# Mutating an antibody Fv against a Yae1 domain protein

The target was the Essential protein Yae1 N-terminal domain-containing protein from Dialister sp.

Target sequence: MELQKYKTEGMQEGIEIGMKQGMEKGMEKGMEKGMEKGMEKKGRTVIMNLLKLNMPIDNIAAATESPIPYVKEIAREAGYSV

Starting Fv, numbered sequentially along each chain: VH: QVQLQESGPGLVKPSETLSLTCTVSGGSIGSIYYFWGWIRQPPGKGLEWIGSILHKRATYYNPSLKSRVTISVDTSKNQFSLKMNSMTAADTAVYYCARANVNLGSSSSDDHSYPFDYWGQGTLVTVSS VL: QSALTQPPSVSGAPGQRVAISCTGSSANIGAGNNVHWYQQLPRTAPKLLIYGNNKRPSGVPDRFSGSQSGTSASLVITGLQPEDEADYFCQSYDRILEGDVFGTGTKVTVL

All structures and binding outcomes here were predicted by computation, not measured in an assay.

## 1. Heavy-chain Y60W

Heavy-chain Tyr60, in CDR-H2, grazed target Glu73 and Arg76. Under Y60W, predicted affinity went down, so the starting design remained the baseline. The variant could not be placed reliably on the target; the larger indole may have fitted poorly beside these charged residues.

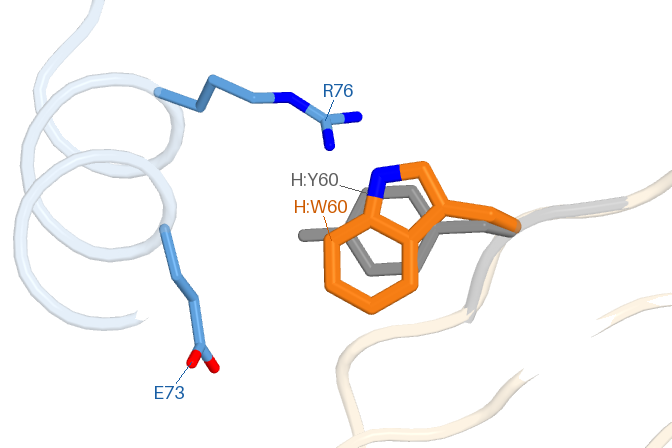
Heavy-chain Y60W overlaid on the earlier pose, with the old side chain gray, the new one orange, and target Glu73 and Arg76 blue. The close-ups each come from a single predicted structure, whose polar contacts are dashed; the text goes by what most predictions agree on, which may be fewer bonds.

## 2. Heavy-chain D111M

Heavy-chain Asp111, in CDR-H3, had no consistent target contact. In the D111M variant, the modelled hold on the target was weaker. No dependable pose emerged, and direct contacts did not explain the loss.

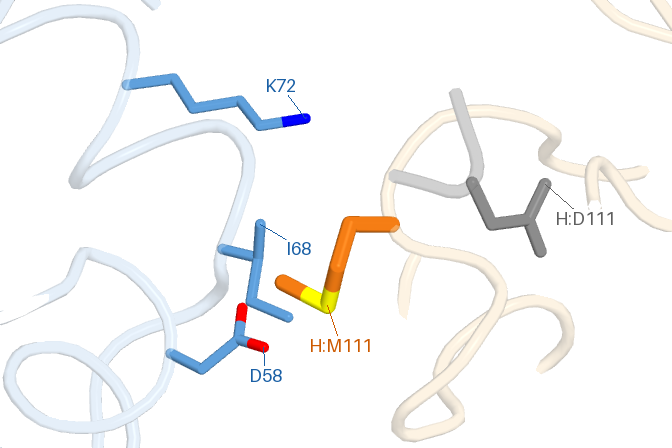
Heavy-chain D111M on the earlier pose, with target Asp58, Ile68 and Lys72.

## 3. Heavy-chain Y33D+A58L

Heavy-chain Tyr33, in CDR-H1, rested against target Pro67, and heavy-chain Ala58, in CDR-H2, against target Glu73. Relative to the baseline, the computed outcome was negative for binding. The new contacts were uncertain. Either losing an aromatic ring or crowding the glutamate with leucine could have been responsible.

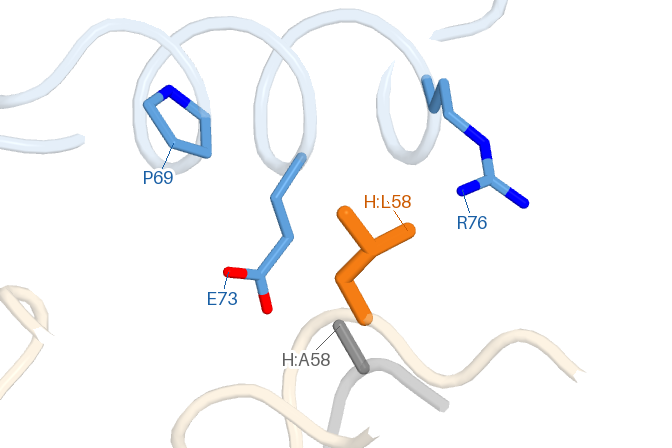
Heavy-chain A58L on the earlier pose, with target Pro69, Glu73 and Arg76.

## 4. Heavy-chain S108N

Heavy-chain Ser108, in CDR-H3, lightly touched target Asp58 and Ile68. S108N neither helped nor hurt predicted binding and was not kept. Asparagine made the same marginal contacts, suggesting a peripheral position, although heavy-chain Ser109 gained packing against target Ile68.

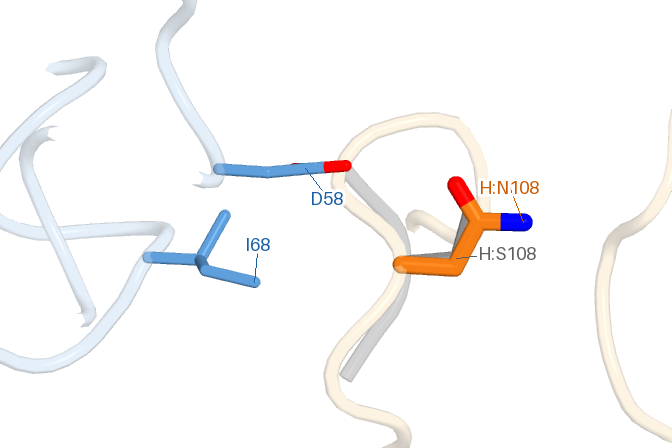
Heavy-chain S108N with target Asp58 and Ile68.

## 5. Heavy-chain F35W+Y114L

Heavy-chain Phe35, in CDR-H1, and Tyr114, in CDR-H3, both lay against target Pro69. Following F35W+Y114L, predicted affinity decreased from the baseline. The variant had no well-defined binding mode. Aromatic faces pack well against proline, so enlarging one ring or removing the other may have spoiled the fit.

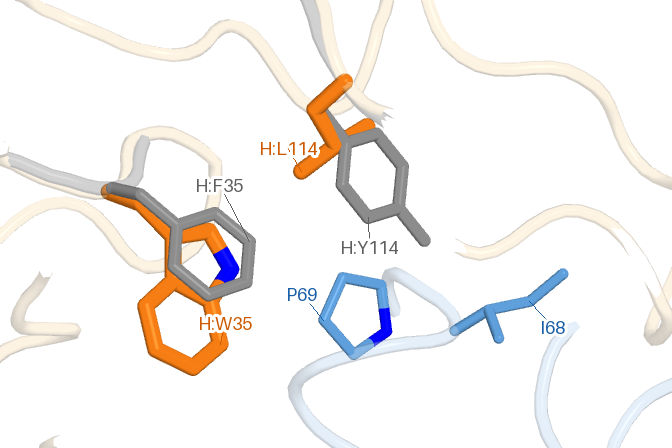
Heavy-chain F35W+Y114L on the earlier pose, with target Ile68 and Pro69.

## 6. Heavy-chain S107G

Heavy-chain Ser107, in CDR-H3, brushed target Asp58 and Ile68. Under S107G, predicted affinity went up, and this variant became the baseline. The pose shifted, leaving glycine only a faint contact with target Ile68. Having no side chain, glycine may have given the loop room or backbone freedom to settle more favorably.

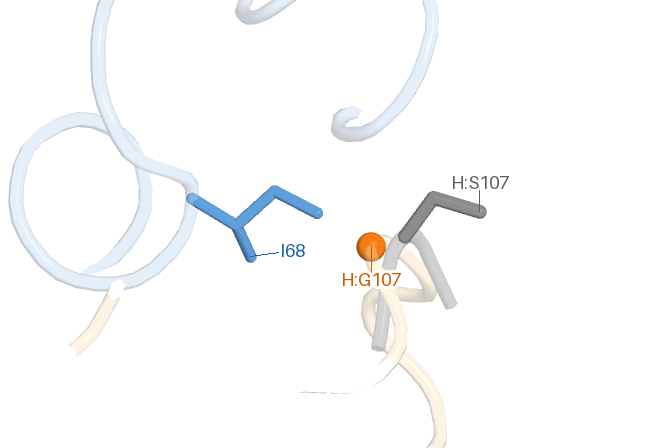
Heavy-chain S107G near target Ile68, with the old binder overlaid on the new pose.

## 7. Heavy-chain Y33G

Heavy-chain Tyr33 packed against target Pro67. In the Y33G variant, the predicted hold was far weaker, and no reliable pose was found. This single mutation suggested that the tyrosine ring was an important packing surface, although glycine might also have loosened CDR-H1.

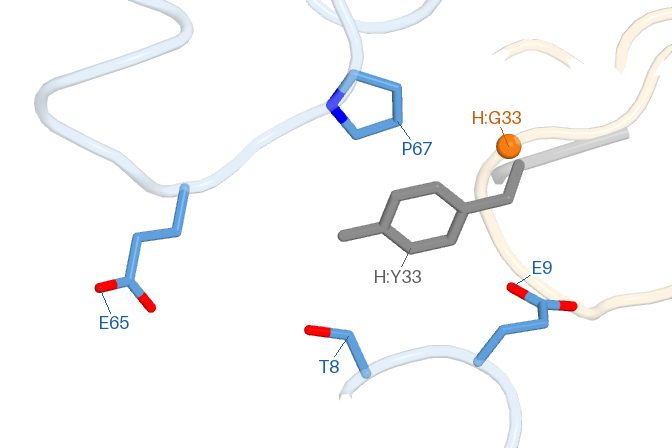
Heavy-chain Y33G on the earlier pose, with target Thr8, Glu9, Glu65 and Pro67.

## 8. Heavy-chain Y34R+R57Q

Heavy-chain Tyr34, in CDR-H1, made no persistent target contact, while heavy-chain Arg57, in CDR-H2, sat near the like charge of target Arg44. Against the baseline, the computed effect on binding was negative. The pose was unresolved. Any relief of repulsion may have been outweighed by disturbing CDR-H1 or by removing a positive charge near the target's glutamates.

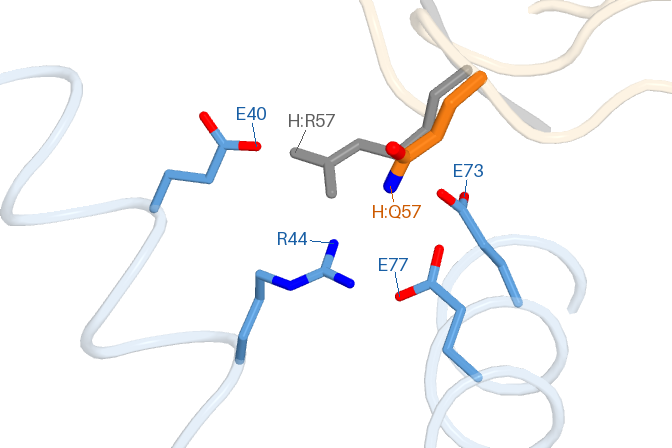
Heavy-chain R57Q on the earlier pose, with target Glu40, Arg44, Glu73 and Glu77.

## 9. Heavy-chain G107D

Heavy-chain Gly107 only just reached target Ile68. G107D hurt predicted binding and left no trustworthy pose. Aspartate may have restricted the loop or brought an unfavorable charge near the nonpolar isoleucine.

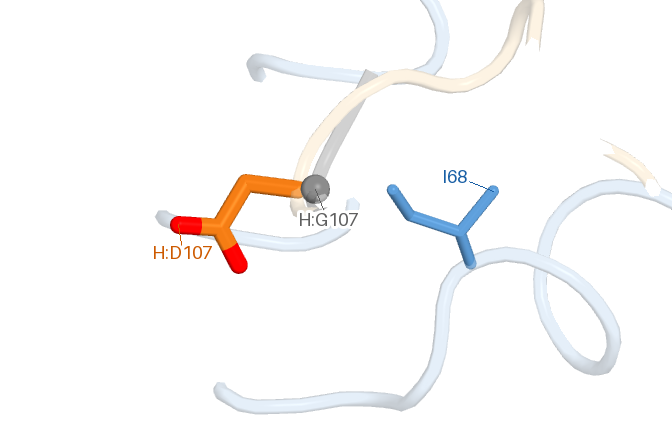
Heavy-chain G107D with target Ile68.

## 10. Heavy-chain F35Y+K56N

Heavy-chain Phe35 pressed against target Pro69, and heavy-chain Lys56, in CDR-H2, grazed target Glu40. Following F35Y+K56N, predicted affinity decreased sharply from the baseline. New contacts could not be assigned. An added hydroxyl might have been hard to bury beside the proline, but the pair did not separate this from the effect of replacing lysine with asparagine.

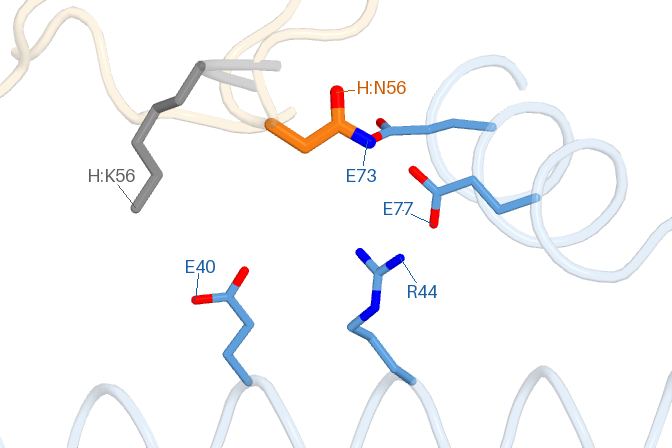
Heavy-chain K56N on the earlier pose, with target Glu40, Arg44, Glu73 and Glu77.

## 11. Heavy-chain G107T

In the baseline, heavy-chain Gly107 still skimmed target Ile68. Under G107T, modelled affinity went down. The pose shifted, and threonine made slight contact with target Asp58 and Ile68. Serine, aspartate and threonine had all fared worse than glycine, which pointed to space or backbone freedom rather than charge alone.

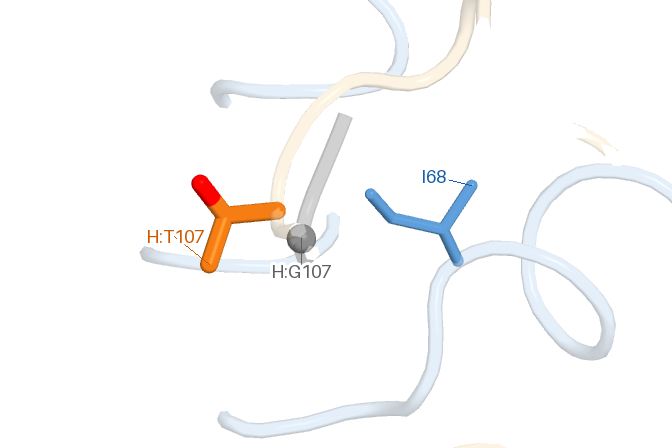
Heavy-chain G107T with target Ile68.

## 12. Heavy-chain L54F

Heavy-chain Leu54, in CDR-H2, packed against target Pro69. In the L54F variant, the predicted hold was stronger, and the mutation joined S107G in the baseline.

Phenylalanine reached target Tyr70 and Glu73 as well as Pro69. As the pose shifted, heavy-chain Arg57 gained a salt bridge to target Glu73, heavy-chain Ala58 lost its packing there, and heavy-chain His55 lost a hydrogen bond to target Glu40. The broad ring probably covered this helical surface better than leucine had.

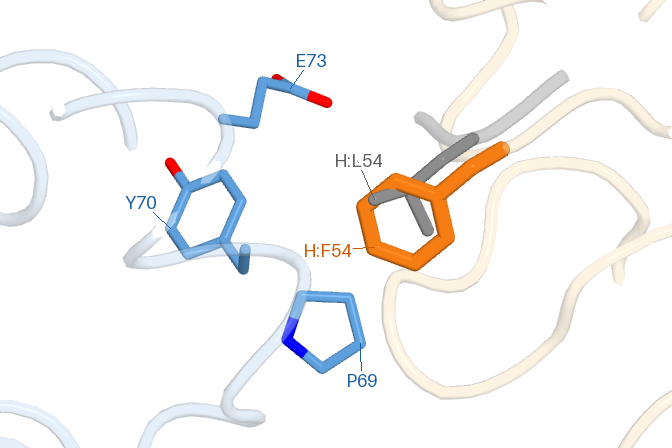
Heavy-chain L54F with target Pro69, Tyr70 and Glu73.

## 13. Heavy-chain K56G+H112S

Heavy-chain Lys56 now had no stable target contact, and heavy-chain His112, in CDR-H3, hydrogen-bonded to target Lys72. The computed outcome was positive for binding, and both mutations entered the baseline. Serine kept the hydrogen bond, while glycine made no lasting contact, so the contacts did not explain the gain. A more compact partner for the target lysine or a freer CDR-H2 turn could have contributed.

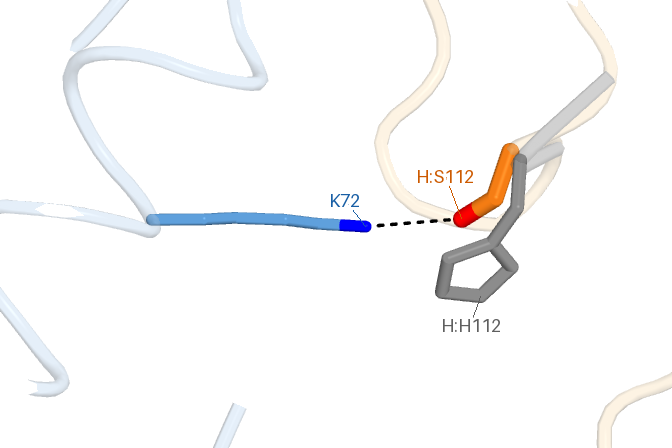
Heavy-chain H112S with target Lys72.

## 14. Heavy-chain S108H

Heavy-chain Ser108 remained at the fringe of target Asp58 and Ile68. S108H neither helped nor hurt modelled binding, and serine was retained. Histidine touched the same residues just as lightly, again suggesting that this side chain contributed little.

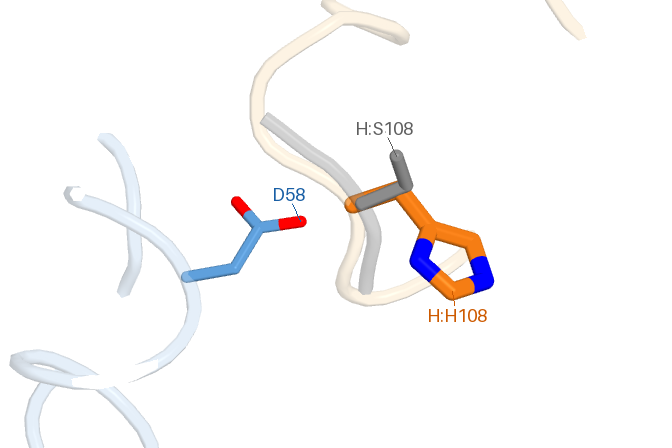
Heavy-chain S108H with target Asp58.

## 15. Heavy-chain Y33D+S108N

Heavy-chain Tyr33 lay against target Pro67, and heavy-chain Ser108 brushed target Asp58 and Ile68. Following Y33D+S108N, predicted affinity fell far below the baseline. Aspartate scarcely reached the proline, whereas asparagine preserved the light contacts. Because S108N alone had been neutral on an earlier baseline, loss of the tyrosine's packing was the likelier cause.

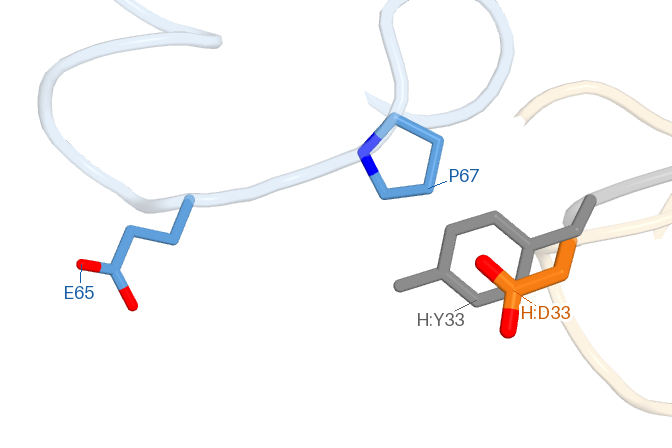
Heavy-chain Y33D with target Glu65 and Pro67.

## 16. Light-chain N54D

Light-chain Asn54, in CDR-L2, had no regular contact with the target. Under N54D, predicted affinity held steady, and the baseline was unchanged. Aspartate also found no partner, and its charge was probably too distant to matter.

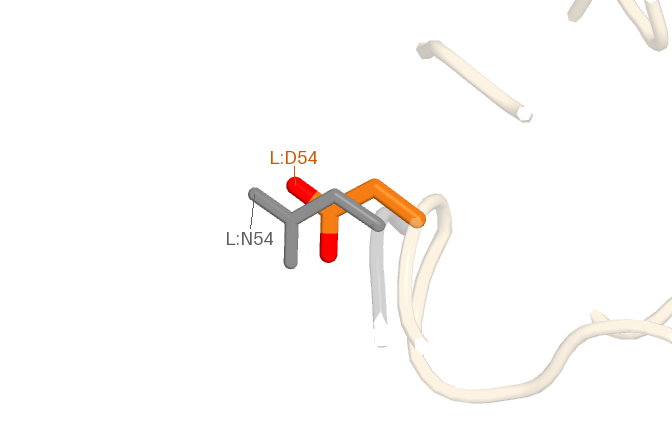
Light-chain N54D, with no target residue close enough to be drawn.

## The final design

The best design carried heavy-chain L54F+K56G+S107G+H112S. It was predicted to bind far better than the starting Fv, with moderate confidence in the modelled interface.

Final sequence: VH: QVQLQESGPGLVKPSETLSLTCTVSGGSIGSIYYFWGWIRQPPGKGLEWIGSIFHGRATYYNPSLKSRVTISVDTSKNQFSLKMNSMTAADTAVYYCARANVNLGSGSSDDSSYPFDYWGQGTLVTVSS VL: QSALTQPPSVSGAPGQRVAISCTGSSANIGAGNNVHWYQQLPRTAPKLLIYGNNKRPSGVPDRFSGSQSGTSASLVITGLQPEDEADYFCQSYDRILEGDVFGTGTKVTVL

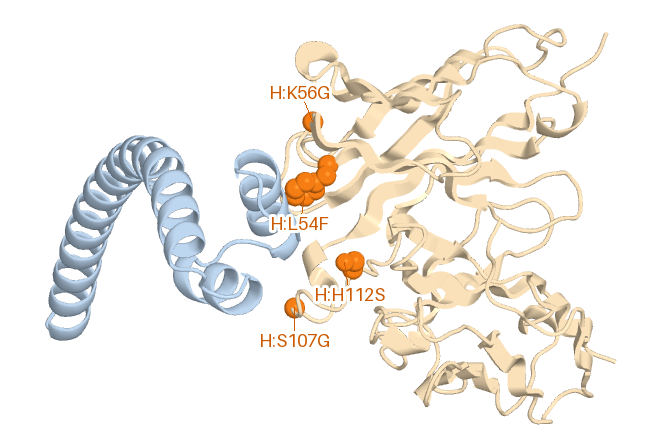
The final complex, with the target pale blue, the binder pale orange, and side chains that differ from the start as orange spheres.

## What the predictions favored

The predictions favored a heavy-chain surface of aromatic and aliphatic side chains around target Pro67, Pro69 and Tyr70. Heavy-chain Ile32 and Tyr33 covered the first proline, and heavy-chain Phe35, Phe54, Val102 and Tyr114 surrounded the second. Phenylalanine was preferred to leucine at heavy-chain position 54, where it extended the packing along the helix.

Polar side chains met the surrounding charges. Heavy-chain His55, Arg57 and Tyr60 paired with target Glu73, Glu77 and Arg76, respectively. Heavy-chain Ser109 packed against target Ile57 and Ile68 and hydrogen-bonded to target Asp58 and Lys72, with heavy-chain Ser112 also engaging that lysine. Several of these residues were never varied, so their roles rested on the modelled structure alone.

Within the heavy-chain loops, glycine was favored at position 107, and Gly56 and Ser112 were favored as a pair. The mutations tried at heavy-chain position 108 and light-chain position 54 made little difference. The clearest change to avoid was removing the ring of heavy-chain Tyr33. Heavy-chain Y60W and D111M were also disfavored, as were Y34R+R57Q and both pairs that altered heavy-chain Phe35.